# Fitting a minibinder to a nuclear transport factor 2 family protein

A histidine on one of the target's strands sits among tyrosines, a leucine and an arginine, forming a partly greasy, partly polar pocket. The target is a nuclear transport factor 2 family protein from Actinomycetes, possibly just one domain of it.

Target: MSALRPADVRHEVDNLLGRYAELADARDADAVAELLARADVHFAGTTITGRDAIGRHYGHLFETAPISRHLITNVIVDAQQDRADFRCRYSRWQIDPTAQLLAIGDYAGTCRTGESSYFLASFTVTRSWQAES

Starting binder: SAIADRIEKLIKALRKYVKKLYAAERANHANPSEETKKQIKEAKKIIRAIKKELRKLLKILRARKAKAGGKKAKELHELIALVLSFLYSY

The predicted pose of the binder on its target:
């Protein structure tokens, strides 16, 4: 009898990705930094690590970010005994003042087990397309 | 530094024109007009130009960081992270 089934691991990864999208859409830099506190965050060939640096990054980003919705799709999870590798698509949509597609890209990374829950250990954002503005 | 000053000026301009863009989009959504459509188009054009310049400076910062060590490399890393914040990869 395994301690964790692949479906249970997938569920935990889905929730972590959903929480990221909700917090990013709320433009809550402190909460995003807490969620990513134990992760290496990779984007555009740069790694940002540590709660304070991640919080500053998202804080600056959210200064000018529109009210948006991140939609996460095509989630693939490779479940291991003590970690899960994931990849998925995201699309980011402005919803105020008008609805329009702003970006399409991918998330990939690793979740690991902590004392009582999974946490993000690495999180890579790769943007494939963005609107001209 | 000169490049840091340039980055800060570009970020200040970006904040200004993003605010103008959202105001114009809001106005056009409420009452479409050729004037508000023109305002949207002009703001987007300026924002694209600012982002293009930020991407150019990003390449320069990365080249400098690759040759730097110690404190200078850390300072360049922080400037790189700052520029990336305003290119909206999240």
């Amino acid at each position: 009898m395994s301690a964790l089934r692949p479906a249970d691991v997938r569920h935990e990864v889905d929730n972590l990705l959903g929480r990221y999208a909700e917090l990013a859409d709320a433009r809550d830099a402190d909460a995003v930094a807490e969620l990513l506190a134990r992760a290496d965050v990779h984007f555009a060939g740069t790694t940002i690590t540590g709660r304070d640096a991640i919080g500053r990054h998202y804080g600056h980003l959210f200064e000018t970010a529109p009210i948006s919705r991140h939609l996460i799709t095509n989630v693939i999870v490779d479940a291991q005994q003590d970690r899960a590798d994931f990849r998925c698509r995201y699309s980011r949509w402005q919803i105020d003042p008008t609805a329009q597609l702003l970006a399409i890209g991918d998330y990939a990374g690793t979740c690991r087990t902590g004392e009582s829950s999974y946490f993000l250990a690495s999180f890579t954002v790769t943007r494939s397309w963005q609107a001209e503005s | 530094s000169a490049i840091a000053d340039r980055i800060e000026k570009l970020i200040k301009a970006l904040r200004k024109y993003v605010k103008k863009l959202y105001a114009a989009e809001r106005a056009n959504h409420a009452n479409p007009s050729e004037e508000t459509k023109k305002q949207i188009k002009e703001a987007k054009k300026i924002i694209r130009a600012i982002k293009k310049e930020l991407r150019k400076l990003l390449k320069i910062l990365r080249a400098r960081k690759a040759k730097a060590g110690g404190k200078k490399a850390k300072e360049l890393h922080e400037l790189i992270a700052l520029v990336l914040s305003f290119l909206y990869s999240y």

The 90-residue binder has three helices and a tail that reaches this histidine, H70. Every structure and outcome here is computed, not measured. Swaps are always in the binder, and the residues they touch are the target's.

## V to L at position 18, R to Y at 48, Y to R at 88

V18 touches target T64, and R48 touches E132. In the tail, Y88 lies against L61 and T64, hydrogen bonding to the latter.

The modelled interaction gets weaker. L18 and Y48 keep their partners, but R88 lands near the target's R127, so charge repulsion may contribute.

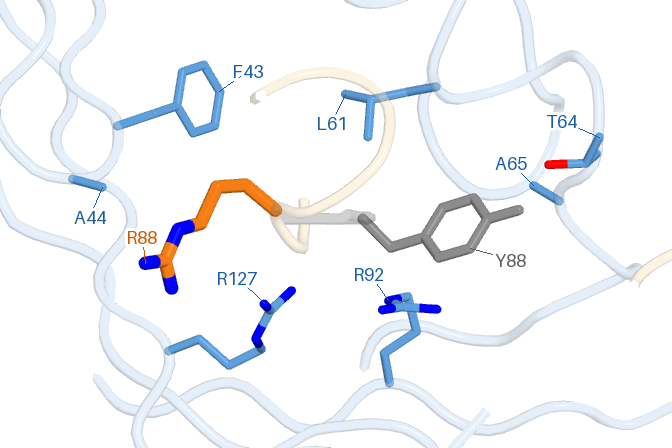
Y to R at position 88 near target T64, R92 and R127, with the old side chain gray, the new orange and target residues blue. Only one of the repeated predictions is pictured each time, with dashes for its possible hydrogen bonds; the discussion ignores those that don't recur across predictions.

## V to I at position 18, E to L at 25, Y to T at 88

Alongside positions 18 and 88, this design changes E25, which hydrogen bonds to target Q94 and Q100.

The modelled interaction holds steady. L25 loses both bonds and T88 touches only F43, so neither original side chain seems essential.

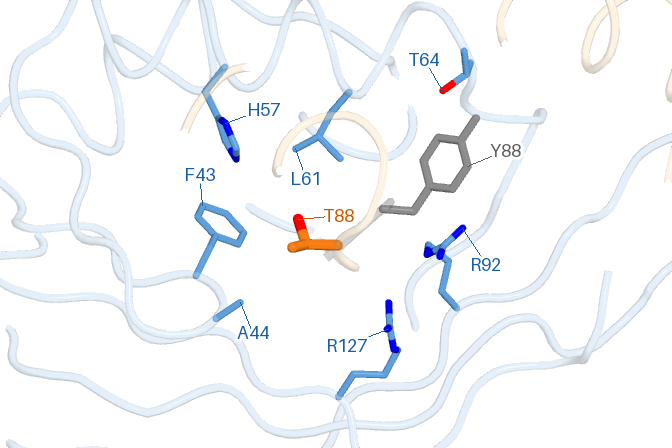
Y to T at position 88, with target F43, L61 and T64.

## K to Q at position 51, H to T at 77, L to Y at 87

K51 and H77 hydrogen bond to the target backbone at S133 and T47, respectively. L87's backbone bonds to R127.

The modelled interaction weakens sharply. Q51 and Y87 keep their partners while T77 has none, making the lost histidine a suspect.

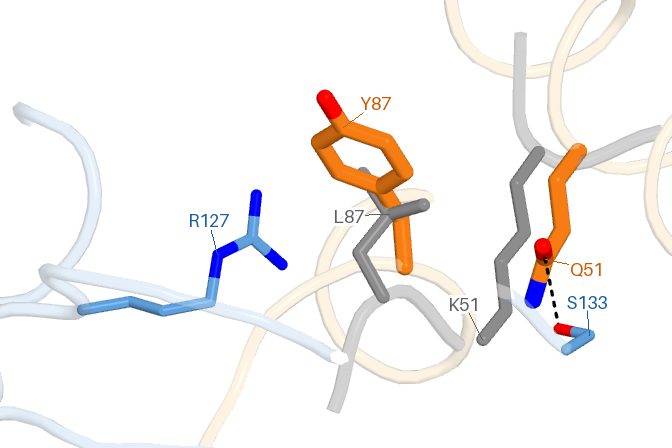
L to Y at position 87 and K to Q at 51, with target R127 and S133.

## E to F at position 78, L to E at 84

On the third helix, E78 forms a salt bridge with target R56, and L84 rests on F43 and T46.

A much weaker modelled interaction results. The bridge disappears, and E84 bonds to T46 but leaves F43, whose ring probably prefers a nonpolar neighbour.

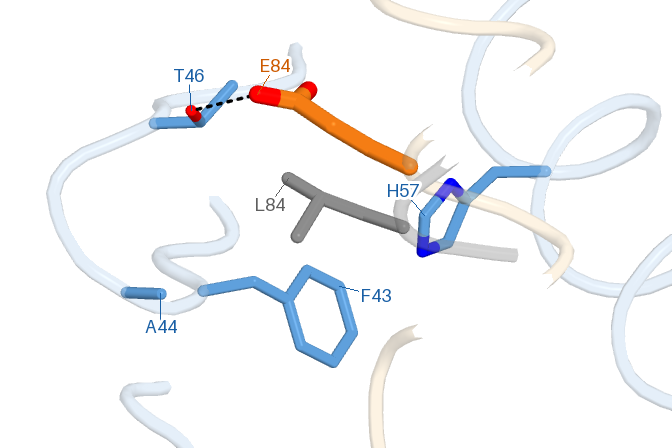
L to E at position 84, with target F43 and T46.

## R to N at position 15, R to M at 62, F to H at 86

R15 pairs with target E63, R62 hydrogen bonds to A44 and T46, and F86 covers H60 and T64.

The modelled interaction is far weaker. No reliable placement emerges, so the three effects cannot be separated.

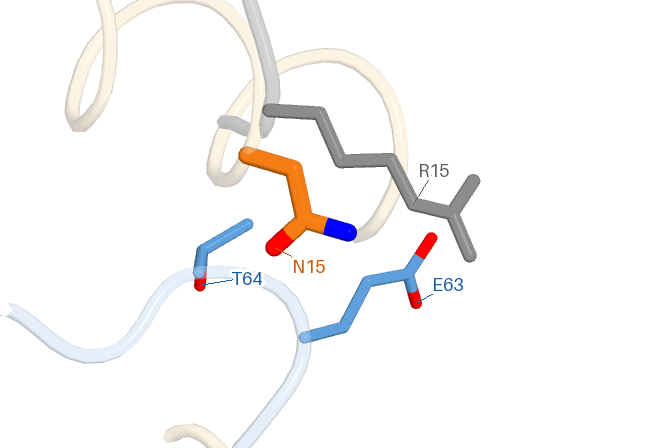
R to N at position 15, with target E63 and T64.

## Y to F at position 22, F to L at 86, Y to L at 90

Y22 bonds to target T64's backbone, and F86 lies on that same helix. The binder's Y90 fills the pocket beside Y58, L61 and H70.

Again the modelled interaction weakens greatly. F22 loses the bond, L86 only grazes the helix, and L90 shifts toward F43. Leucines may replace these rings poorly.

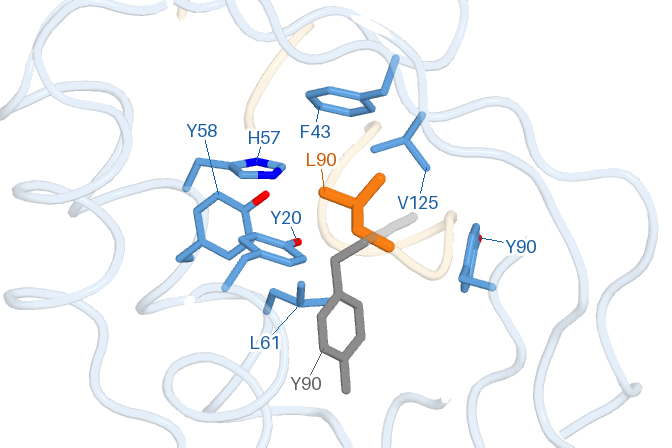
Y to L at position 90, with target F43, Y58 and L61.

## L to V at position 82, L to P at 84, S to N at 85

L82 touches target H60, L84 touches F43 and T46, and S85 hydrogen bonds to H57.

This design's modelled interaction is much weaker, with no dependable pose. Proline may disrupt the third helix, though nothing isolates it.

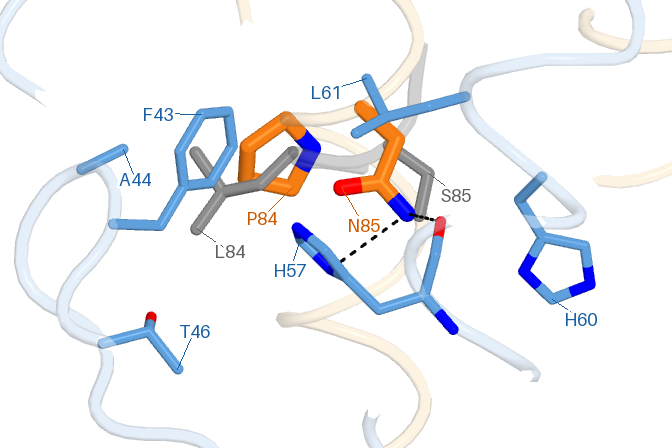
S to N at position 85 and L to P at 84, with target F43, H57 and H60.

## L to W at position 84, Y to D at 90

L84 sits on target F43 and T46, and the binder's Y90 occupies the pocket.

The modelled interaction falls steeply. W84 gains contacts and D90 pairs with R92 and R127, but these apparently cannot replace a ring against Y58 and L61.

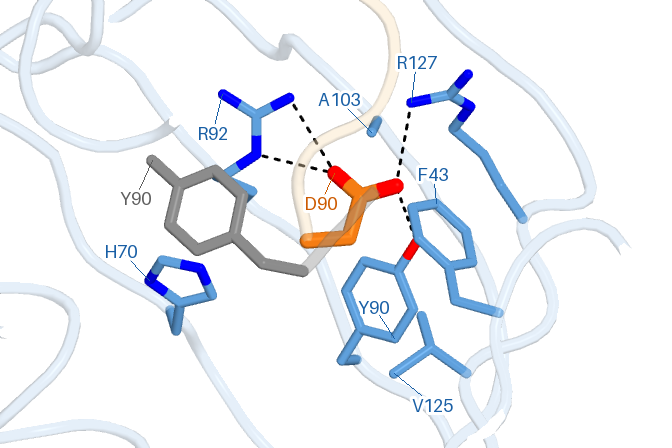
Y to D at position 90, with the target's Y90, R92 and R127.

## R to K at position 48, I to V at 80

R48 touches target E132, and I80 touches T46.

Little changes in the modelled interaction. Both conservative swaps keep their partners, with K48 forming a salt bridge. The starting binder remains the working design.

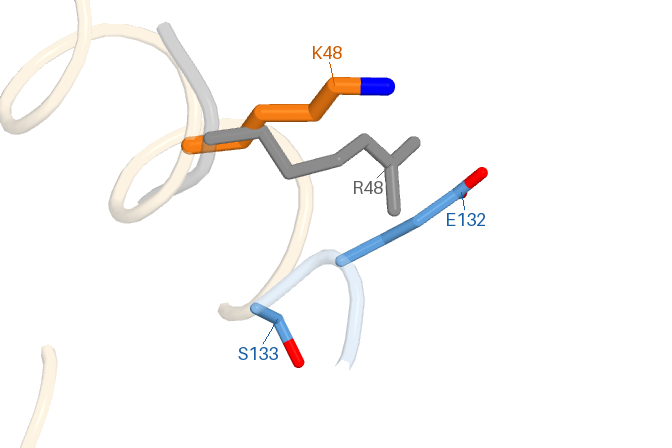
R to K at position 48, with target E132 and S133.

## Y to R at position 22, V to I at 83, Y to E at 88

Both tyrosines hydrogen bond to target T64, while V83 has no steady partner.

The modelled interaction gets stronger, and all three swaps enter the working design. R22 touches P66, I83 stays unengaged, and E88 forms a salt bridge with R92. Matching that positive patch plausibly helps, though the swaps share the credit.

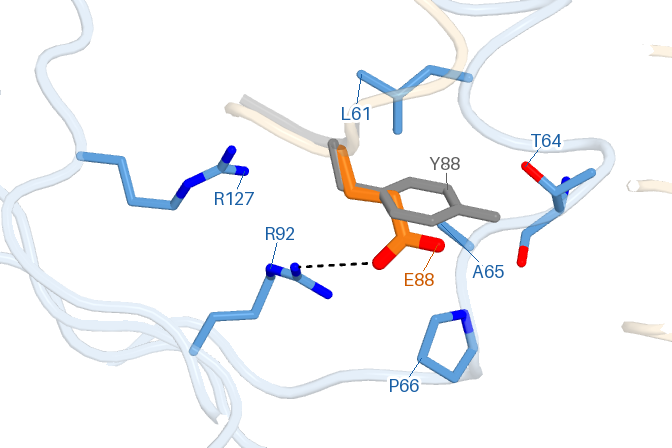
Y to E at position 88, with target A65, R92 and R127.

## L to I at position 14, L to R at 82, F to H at 86

In the working design, L14 touches target T64, L82 touches H60, and F86 spans H60, E63 and T64.

The modelled interaction drops a long way. I14 and R82 lose contact, and H86 only bonds to E63. This helix face seems to prefer nonpolar cover.

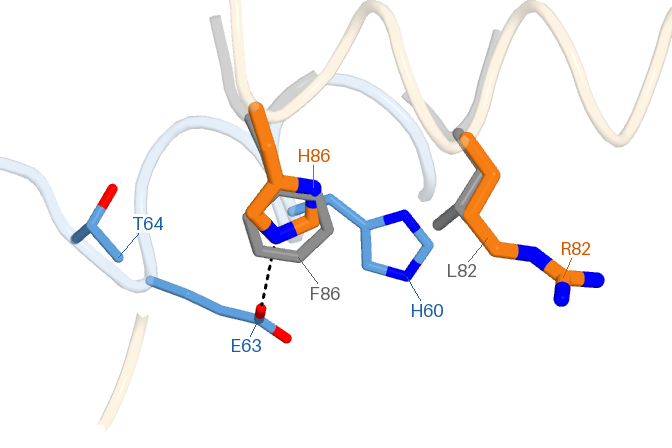
F to H at position 86 and L to R at 82, with target H60, E63 and T64.

## L to F at position 14, R to K at 22, Y to F at 90

L14 meets target T64, R22 meets P66, and the binder's Y90 sits in the pocket.

Here too the modelled interaction is far weaker. Both phenylalanines preserve their contacts, offering no explanation. K22 approaches the target's R27, possibly causing repulsion.

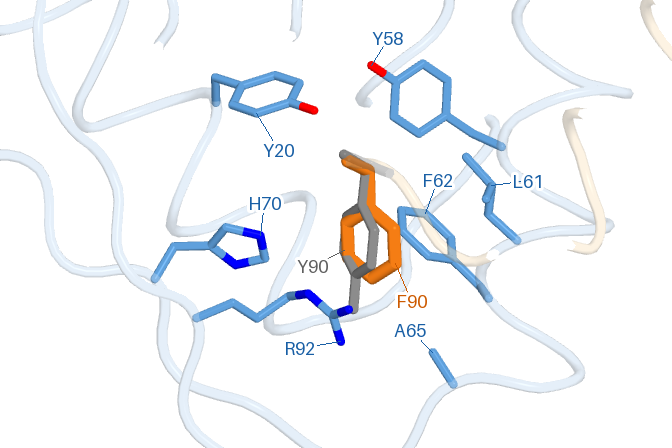
Y to F at position 90, with target Y58, L61 and H70.

## R to K at position 22, F to M at 86, E to A at 88

R22 rests on target P66, F86 covers H60 through T64, and E88 pairs with R92.

The modelled interaction becomes much weaker, and the pose is uncertain. Losing the ring or the charge could matter, as could the lysine.

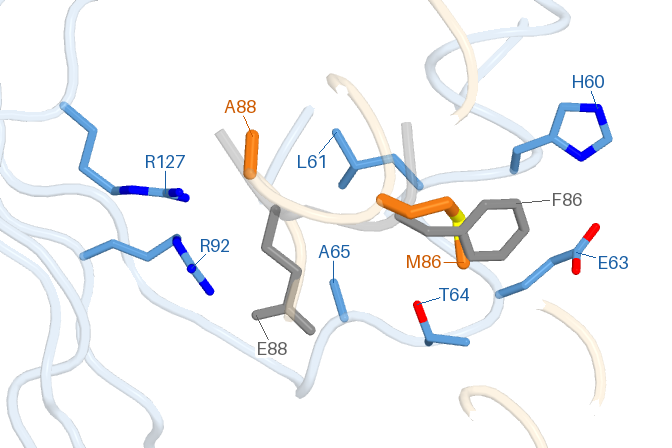
E to A at position 88 and F to M at 86, overlaid on the earlier pose near target H60, T64 and R92.

## H to E at position 29, H to V at 77

H29 touches target P97, and H77 bonds to T47's backbone.

A large weakening of the modelled interaction follows. E29 sits near the likewise negative D96, and V77 cannot make the bond. Either could be responsible.

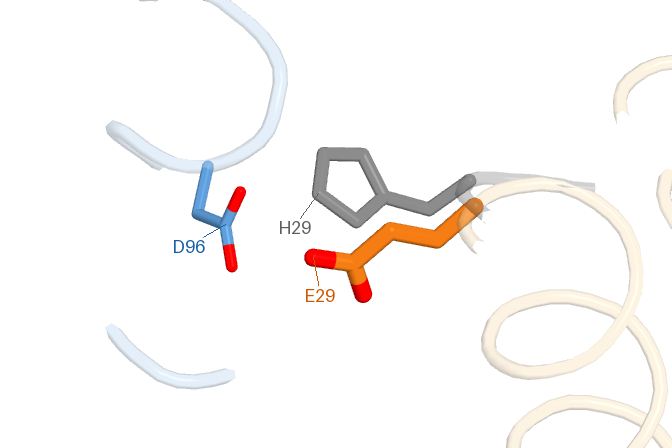
H to E at position 29 near target D96, with the old binder overlaid on the new pose.

## R to D at position 22, R to V at 48, R to K at 62

These arginines touch target P66, E132, and the A44 and T46 pair, respectively.

The modelled interaction stays about level, so the working design stands. D22 loses contact, V48 touches S133, and K62 keeps the A44 bond. None of these positions appears to require arginine.

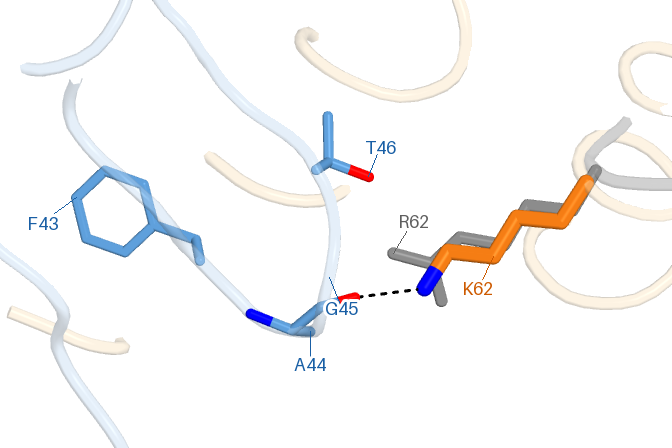
R to K at position 62, with target A44 and T46.

## S to G at position 89, Y to H at 90

S89 only brushes the target, while the binder's Y90 lies against Y58, L61, F62 and R92.

The modelled interaction strengthens, and both swaps are kept. H90 retains the backbone bonds to Y20, H70 and Y107, touches F43, Y58 and L61, and adds a hydrogen bond to H57. Glycine's flexibility may help this smaller, polar ring settle.

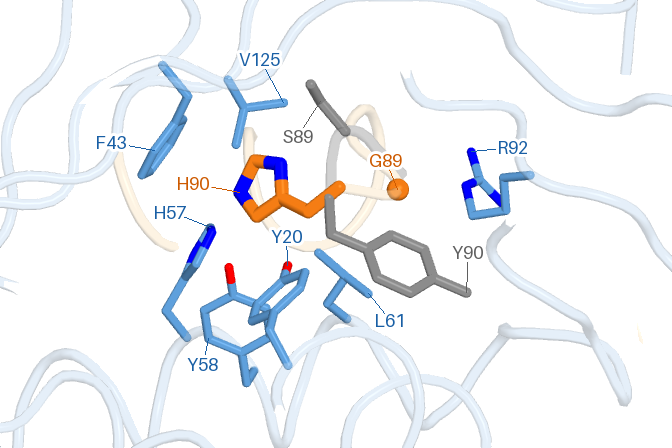
Y to H at position 90 and S to G at 89, with target F43, H57 and Y58.

## What this target wants

That last design is the best overall, with a confident pose and a far stronger modelled interaction than the start. It carries R22, I83, E88, G89 and H90.

Final binder: SAIADRIEKLIKALRKYVKKLRAAERANHANPSEETKKQIKEAKKIIRAIKKELRKLLKILRARKAKAGGKKAKELHELIALILSFLEGH

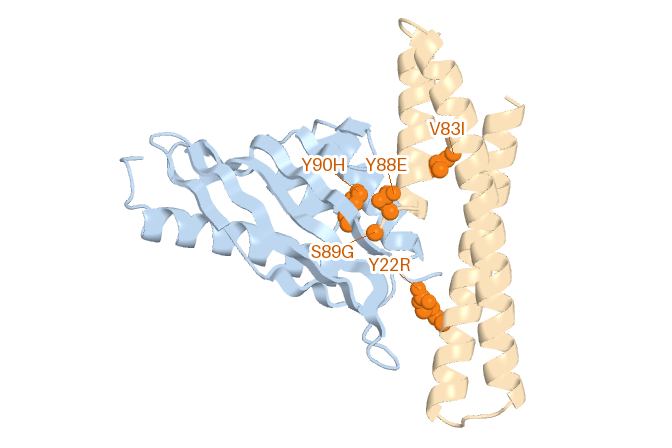
The final complex, with the target pale blue, the binder pale orange and changed side chains as orange spheres.

The predictions favor an interface carried by the binder's third helix and tail. In the tail, they favor an acid at 88 near target R92 and R127 (it finally pairs with R127), then glycine and a histidine that can both pack and hydrogen bond in the pocket.

Along the helix, they favor nonpolar L82, L84 and F86, supported by hydrogen bonds from H77 and S85 and a salt bridge from E78. Every design altering these fares much worse, though always with several swaps at once. Binder positions 18, 48 and 80 look more forgiving.

The predictions argue against like charges near target R127 or D96, proline in the third helix, and leucine or aspartate at the binder's tip.